Mutating a nanobody against a Treponema HNH domain-containing protein

The target is an HNH domain-containing protein from Treponema, possibly just one domain of it: MTIKETRLYVFNRDKWHCVVCGKKIDWSTGQMAHRIPKTKQNIKTYGLKIIDHPFNLKTTCCLRCNSAVLINNRPIEKEQLIEAIKRDRRY

The starting nanobody: QLQLVESGGGLVQPGGSLRLSCAASGFTFNSDHMAWVRQPHGKGLEYIATIKDDSDETYYSDSVKGRFTISRDNAKNTLYLQMNSLKPEDTAMYYCARLENRPYYNRIYKGQGTQVTVSS

This is the structural model for those sequences.
């Protein structure tokens, strides 16, 4: 799945609204926010299949809301997310 | 020059059908995602149907799912929306939208729109 296909899927899944504040977004203003951030270390640790998986992505409207979806400091929620991604055979 | 020209709108009774068309020119049509976006009077835009650039993958809002069908003819550079079982709440200006998808940016371009009015 390319990043283009992921963006269209994620925005439609989230009904073209920010999942944090509910503001409507459009194709150009919306952001695909990574819950486990896409850093060099996280790519090395988890791989791109996890980091760019749609379960790790949320639609947001701005940088503040983008930061609000982070689970970097929440190890139980992070573990649950990774486990759910590994069970998803669509990727 | 990029152009998106919508047509097919009009006045129709509840339960009726309309087919919208969008003639596209000035860009490589089959390289971009396309959408129908509507705006009821005095309200914000709603993405009601989207279709992937080079495949049959489609998405619909809950408000139109099962009643509307988006399609594209890449040979004719034309986007379609078949609207069945129309309701008064479908009354809106309908825009054809190009969802430009490039490595470094994502842009949206809309036409001038076509009015759909569903009324007794």

Nothing here was measured: all structures and effects on binding are a model's predictions.

Problem: What happens when the starting nanobody takes Tyr105 to Thr and Asn106 to Phe?

Solution: Predicted affinity is far lower. Binder Tyr105 has no steady contact, but Asn106 rests against target Arg7 and Trp27, where a phenyl ring may be too bulky. The variant cannot be placed reliably, and the start remains the running best.

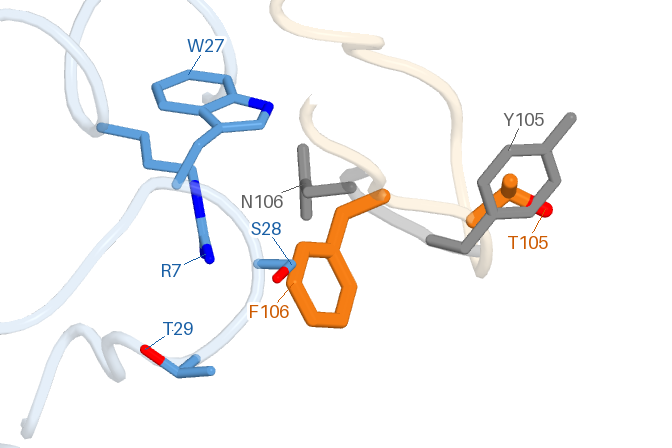
Tyr105 to Thr and Asn106 to Phe (old side chains gray, new orange), with target Arg7, Trp27, Ser28 and Thr29 (blue). The close-ups each come from a single predicted structure, whose polar contacts are dashed; the discussion ignores those that don't recur across predictions.

Problem: How do Leu99 to Ile and Glu100 to Asp fare?

Solution: They are predicted to diminish binding greatly. Binder Leu99 lies against target Trp27, and Glu100 makes a backbone hydrogen bond to it. No dependable pose emerges, so altered branching or a shorter acid may disturb this fit.

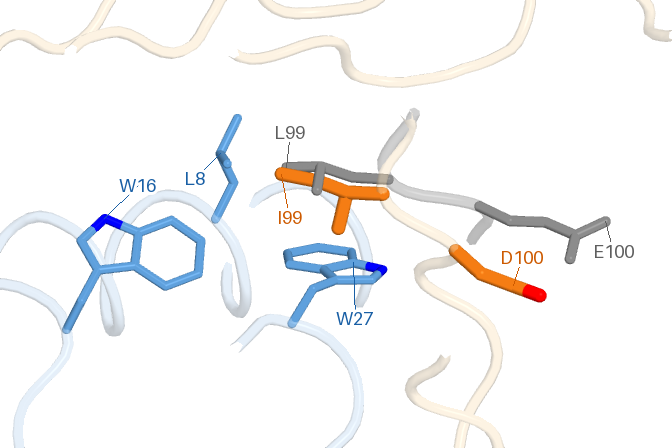
Leu99 to Ile and Glu100 to Asp, with target Leu8, Trp16 and Trp27.

Problem: What about Tyr104 to Asn, Tyr105 to Thr and Ile108 to Leu?

Solution: This variant outperforms the start in silico and becomes the running best. Binder Ile108 only grazes target Asp26, Trp27 and Ser28, whereas Leu108 settles against Asp26 and Trp27, perhaps because it branches farther from the backbone. Positions 104 and 105 make no steady contact either way, but cannot be denied a share of the credit. Binder Tyr59 gains a hydrogen bond to the target Asn12 backbone while leaving Leu8 and Tyr9, and binder Lys52 also leaves Leu8.

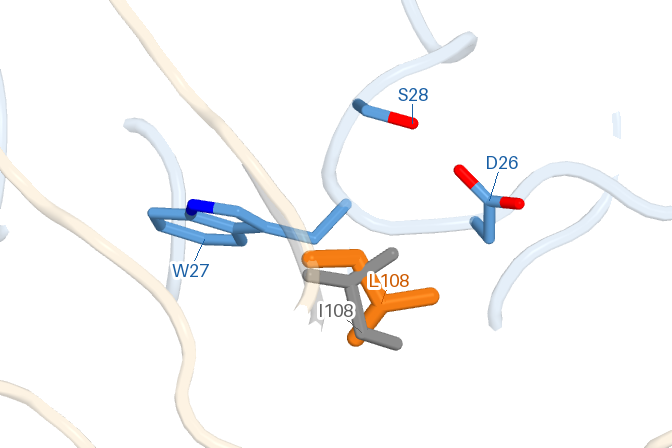
Ile108 to Leu, with target Asp26, Trp27 and Ser28.

Problem: What follows from adding His33 to Phe, Thr58 to Ser and Asn106 to Phe?

Solution: The variant is a much poorer predicted binder. Binder His33 touches target Leu8 and Trp27, Asn106 also meets Trp27, and Thr58 has no steady partner. Changing two neighbours of that tryptophan may be disruptive, but the new pose is too uncertain to tell.

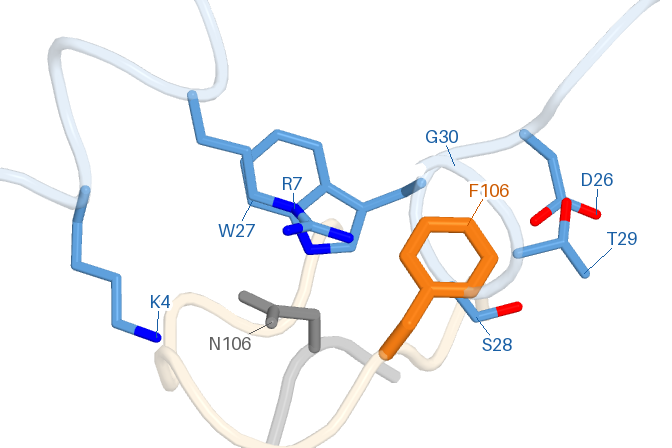
Asn106 to Phe, with target residues including Lys4, Arg7 and Trp27.

Problem: And just His33 to Phe with Asn106 to Phe?

Solution: Predicted affinity is far lower. The nanobody docks differently: Phe33 meets target Asn12 and Trp16, and Phe106 meets target Met1, Tyr9, Pro54 and Arg90. Both positions abandon target Trp27, and the loss does not require the Thr58 mutation.

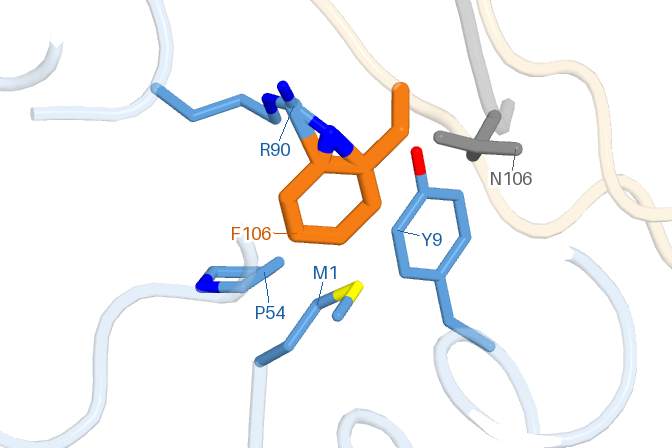
Asn106 to Phe, with target Met1, Tyr9, Pro54 and Arg90.

Problem: What if Asn101 to Asp joins His33 to Phe and Asn106 to Phe?

Solution: The combination is expected to hurt badly. In the running best, Asn101 touches target Lys4 and Trp27. An acid could pair with that lysine, but the pose shifts, no mutated residue holds a steady contact, and binder Tyr59 loses its hydrogen bond to target Asn12.

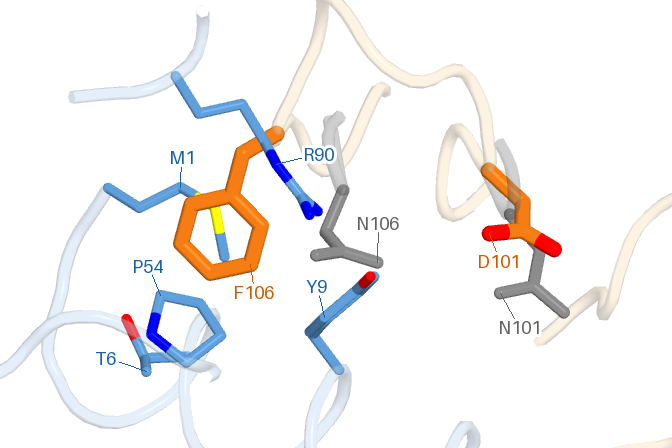
Asn101 to Asp and Asn106 to Phe, with target Met1, Thr6, Tyr9, Pro54 and Arg90.

Problem: How does Pro103 to Gly with Asn106 to Phe compare?

Solution: It underperforms heavily in silico, with no trustworthy pose. Binder Pro103 has no lasting contact, so suspicion falls on replacing the small amide beside target Arg7 and Trp27.

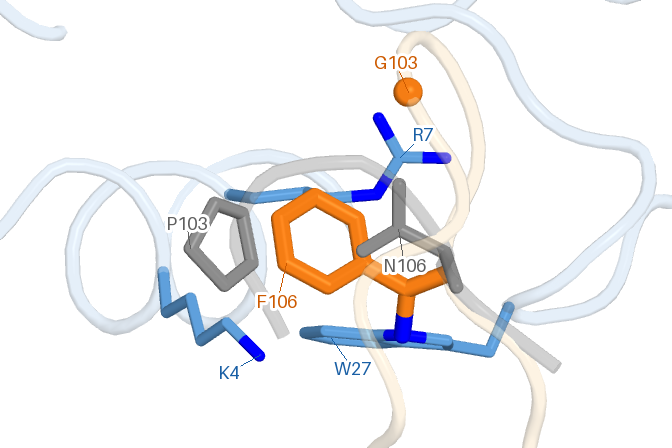
Pro103 to Gly and Asn106 to Phe, with target Lys4, Arg7 and Trp27.

Problem: What do His33 to Phe and Pro103 to Gly do together?

Solution: They are predicted to boost binding, and both enter the running best. Where binder His33 touched target Leu8 and Trp27, Phe33 lies along the target helix at Lys4, Glu5 and Leu8. Its nonpolar ring plausibly suits the leucine and the carbon stems of the charged residues. Gly103 makes no steady contact but may let the binder loop relax, so neither mutation earns sole credit.

Binder Tyr59 regains target Leu8 and Tyr9 while losing its hydrogen bond to Asn12, and binder Asn101 leaves target Trp27. Both mutations fared poorly alongside Phe106, which further implicates that residue.

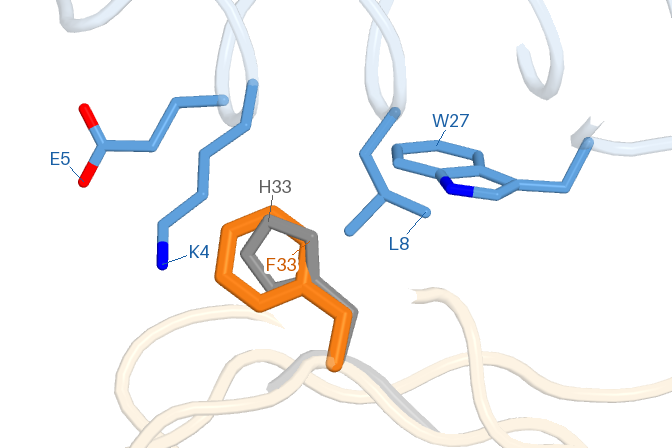
His33 to Phe, with target Lys4, Glu5, Leu8 and Trp27.

Problem: What comes of Phe33 to Asp and Leu108 to Ile?

Solution: Predicted affinity is much lower. In a different pose, binder Asp33 hydrogen-bonds to target Asn12, and position 108 moves from target Asp26 to Met1, Glu5, Leu8 and Tyr9. A short acid probably makes a poor substitute for a ring beside target Leu8 and the negative Glu5.

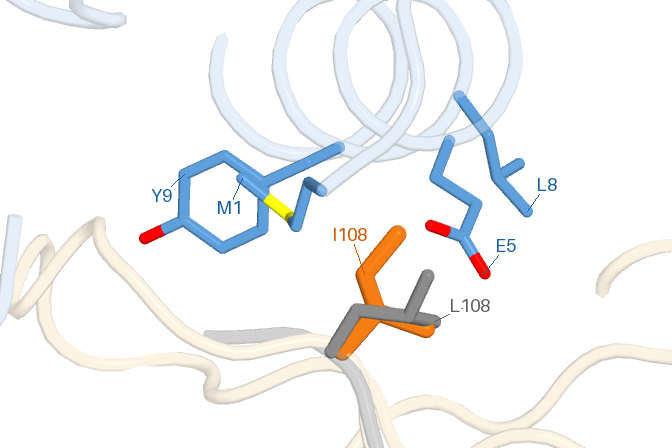
Leu108 to Ile, with target Met1, Glu5, Leu8 and Tyr9.

Problem: How do Lys52 to Ile, Asn101 to Asp and Asn106 to Phe fare?

Solution: They are expected to hurt greatly, and no reliable pose results. Binder Lys52 forms a salt bridge with target Glu5, which isoleucine cannot supply. That may compound the changes at binder Asn101, beside target Lys4, and at binder Asn106.

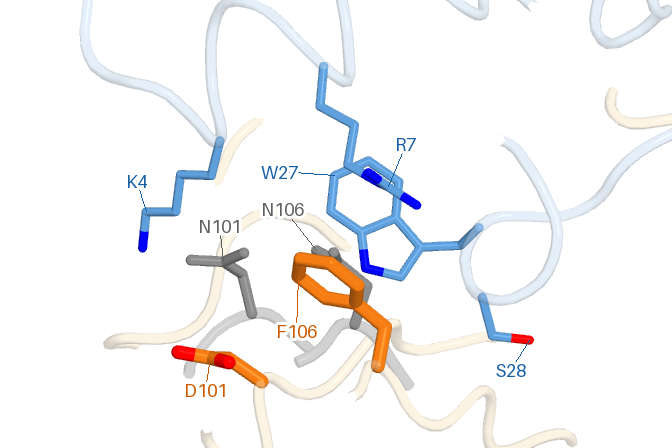
Asn101 to Asp and Asn106 to Phe, with target Lys4, Arg7, Trp27 and Ser28.

Problem: What about Asp53 to Ser, Leu99 to Ile and Arg107 to Lys?

Solution: The variant is a far poorer predicted binder. Local contacts do not explain it: binder position 53 still has no steady partner, 99 still meets target Trp27, and 107 still brushes Trp27 and Ser28. Elsewhere, binder Phe33 loses target Lys4 and binder Tyr59 loses target Leu8 and Tyr9, suggesting poorer seating on the helix.

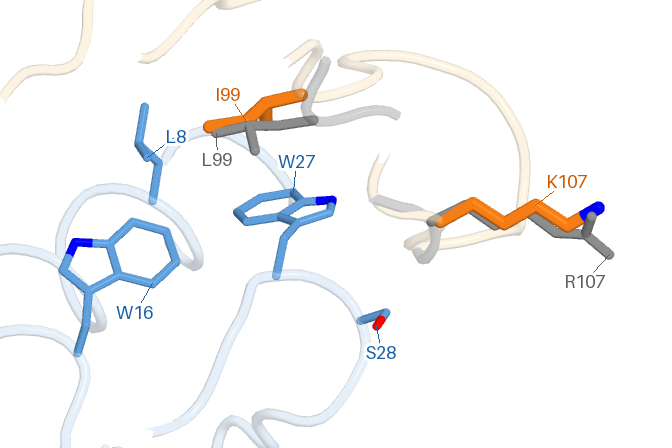
Leu99 to Ile and Arg107 to Lys, with target Leu8, Trp16, Trp27 and Ser28.

Problem: What is the effect of Asn101 to Asp with Asn106 to Phe?

Solution: The pair is predicted to diminish binding sharply, even with binder Lys52 intact. The original amides touch target Lys4, Arg7 and Trp27, while their replacements cannot be placed with confidence.

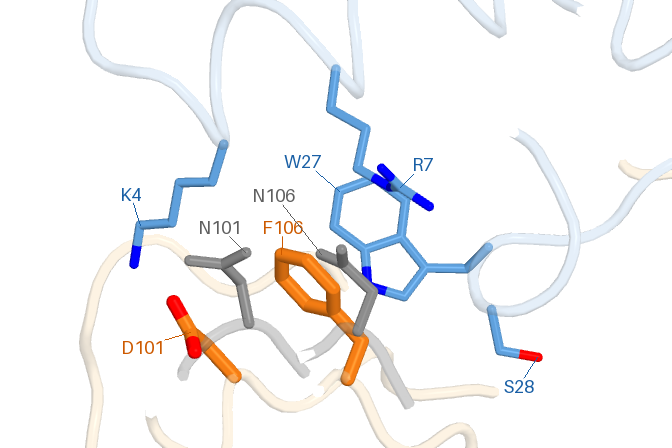
Asn101 to Asp and Asn106 to Phe, with target Lys4, Arg7, Trp27 and Ser28.

Problem: How does Asp32 to Tyr with Asn101 to Asp compare?

Solution: It underperforms the running best in silico. Binder Asp101 turns a packing contact with target Lys4 into a salt bridge, and binder position 32, previously unengaged, skims that lysine. However, binder Asn106 loses target Arg7 and Trp27, and binder Leu108 loses target Asp26. The new charge pair apparently does not repay the lost packing.

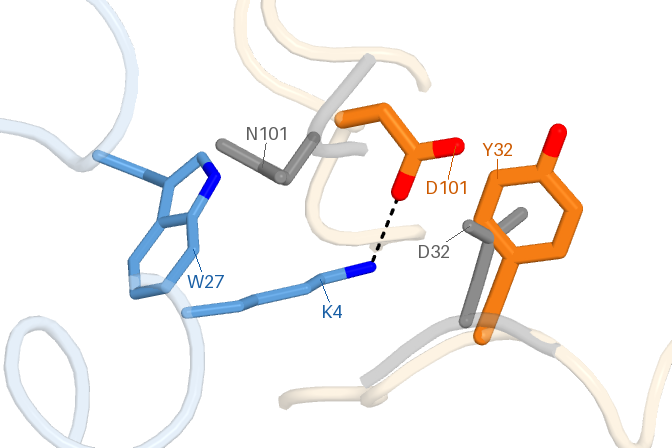
Asp32 to Tyr and Asn101 to Asp, with target Lys4 and Trp27.

Problem: What follows from Lys52 to Phe, Asn101 to Asp and Asn106 to Phe?

Solution: Predicted affinity is far lower, and the pose is unresolved. Phenylalanine cannot keep the salt bridge to target Glu5, but the other two mutations already fare badly without it, so its own cost is unknown.

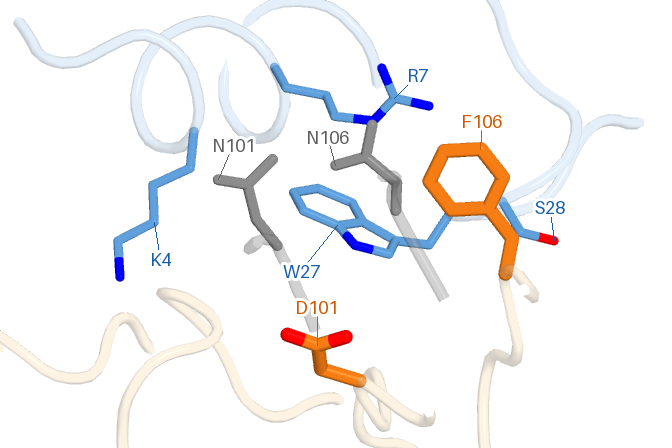
Asn101 to Asp and Asn106 to Phe, with target Lys4, Arg7, Trp27 and Ser28.

Problem: What do Phe33 to Ile and Leu99 to Ile do?

Solution: They make a much poorer predicted binder, with no credible pose. The side chains that faced the target helix and Trp27 remain hydrophobic, so shape probably matters too.

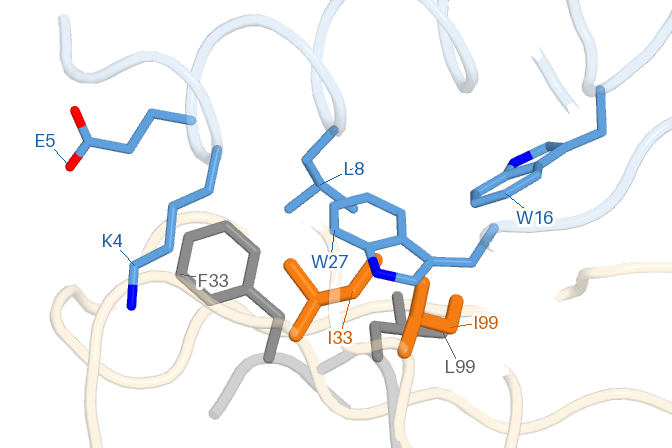
Phe33 to Ile and Leu99 to Ile, with target Lys4, Glu5, Leu8, Trp16 and Trp27.

Problem: And Phe33 to Tyr, Leu99 to Arg and Asn101 to Asp?

Solution: These are expected to hurt severely. They add a hydroxyl by the target helix, a long cation where leucine met target Trp27, and an acid by target Lys4. Burying polar groups may be costly, though no reliable pose confirms it.

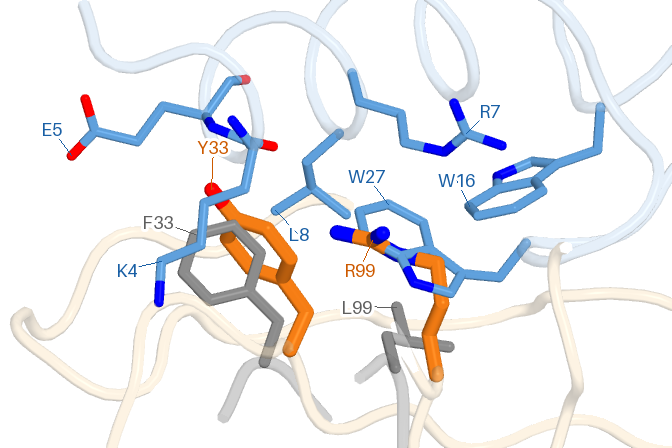
Phe33 to Tyr and Leu99 to Arg, with target residues including Lys4, Glu5, Leu8 and Trp27.

Problem: How do Phe33 to Tyr, Thr50 to Pro and Tyr59 to Thr fare?

Solution: The variant underperforms greatly in silico, and its placement is uncertain. All three original residues touch target Leu8. Proline lacks the hydroxyl of binder Thr50, which hydrogen-bonds to target Asn12, and Thr59 is probably too short to span target Leu8, Tyr9 and Asn12.

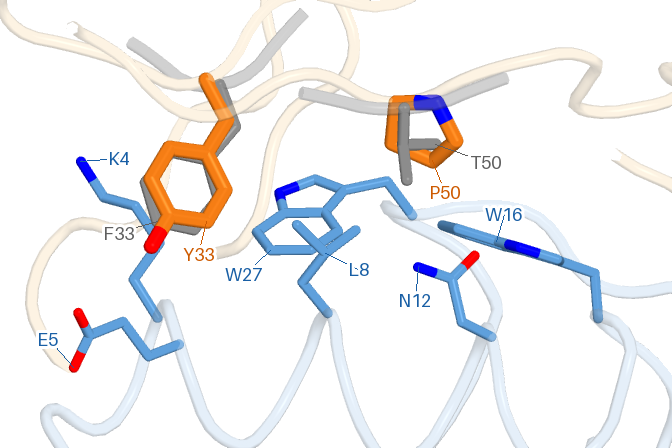
Phe33 to Tyr and Thr50 to Pro, with target residues including Glu5, Leu8 and Asn12.

Problem: What comes of Ser31 to Asp and Asn106 to Phe?

Solution: They are predicted to diminish binding steeply, leaving no dependable pose. Binder Ser31 makes a backbone hydrogen bond to target Lys4, which aspartate could in principle keep, so the ring at 106 is again the likelier cause.

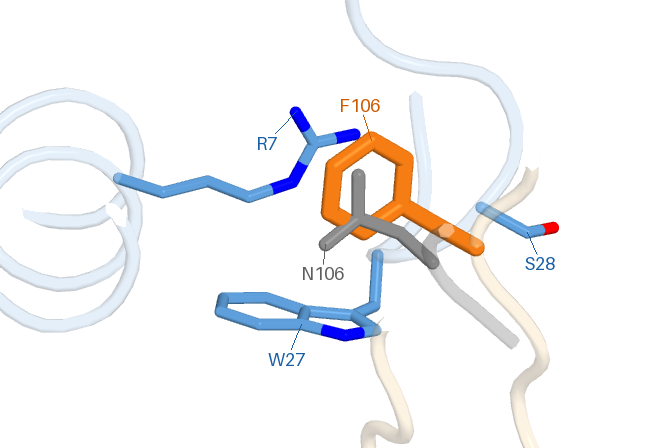
Asn106 to Phe, with target Arg7, Trp27 and Ser28.

The overall best, a far better predicted binder than the start, carries His33 to Phe, Pro103 to Gly, Tyr104 to Asn, Tyr105 to Thr and Ile108 to Leu, and its interface is modelled with confidence.

Its sequence: QLQLVESGGGLVQPGGSLRLSCAASGFTFNSDFMAWVRQPHGKGLEYIATIKDDSDETYYSDSVKGRFTISRDNAKNTLYLQMNSLKPEDTAMYYCARLENRGNTNRLYKGQGTQVTVSS

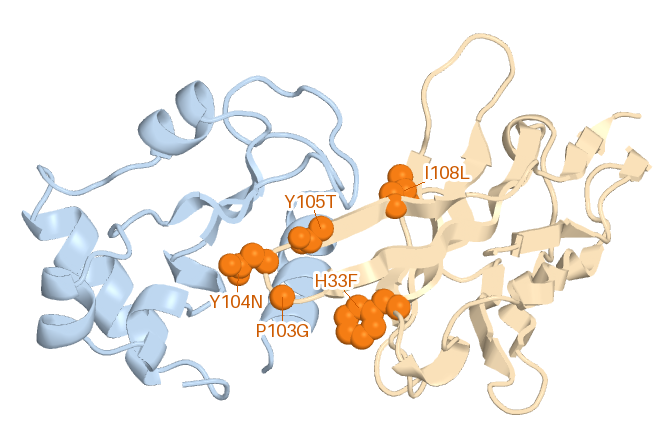
The final complex, with the target pale blue, the binder pale orange and side chains that differ from the start as orange spheres.

Along the target helix, the predictions favor aromatic cover for Leu8 and its neighbours from binder Phe33 and Tyr59. Around these sit a small hydrogen-bonding residue at binder position 50 for target Asn12, a cation at 52 for target Glu5, and a neutral amide at 101 by target Lys4.

Around target Asp26 and Trp27, they favor leucines at binder positions 99 and 108 and a compact asparagine at 106. Binder Tyr47 also engages this loop and binder Asp62 pairs with target Lys15, though neither was varied.

The predictions argue against Phe at binder position 106, Ile or Arg at 99, Asp at 101, and Asp, Ile or Tyr at 33, although each was tried only alongside other mutations. Above all, they favor keeping the target's helix and its Trp27 loop engaged together.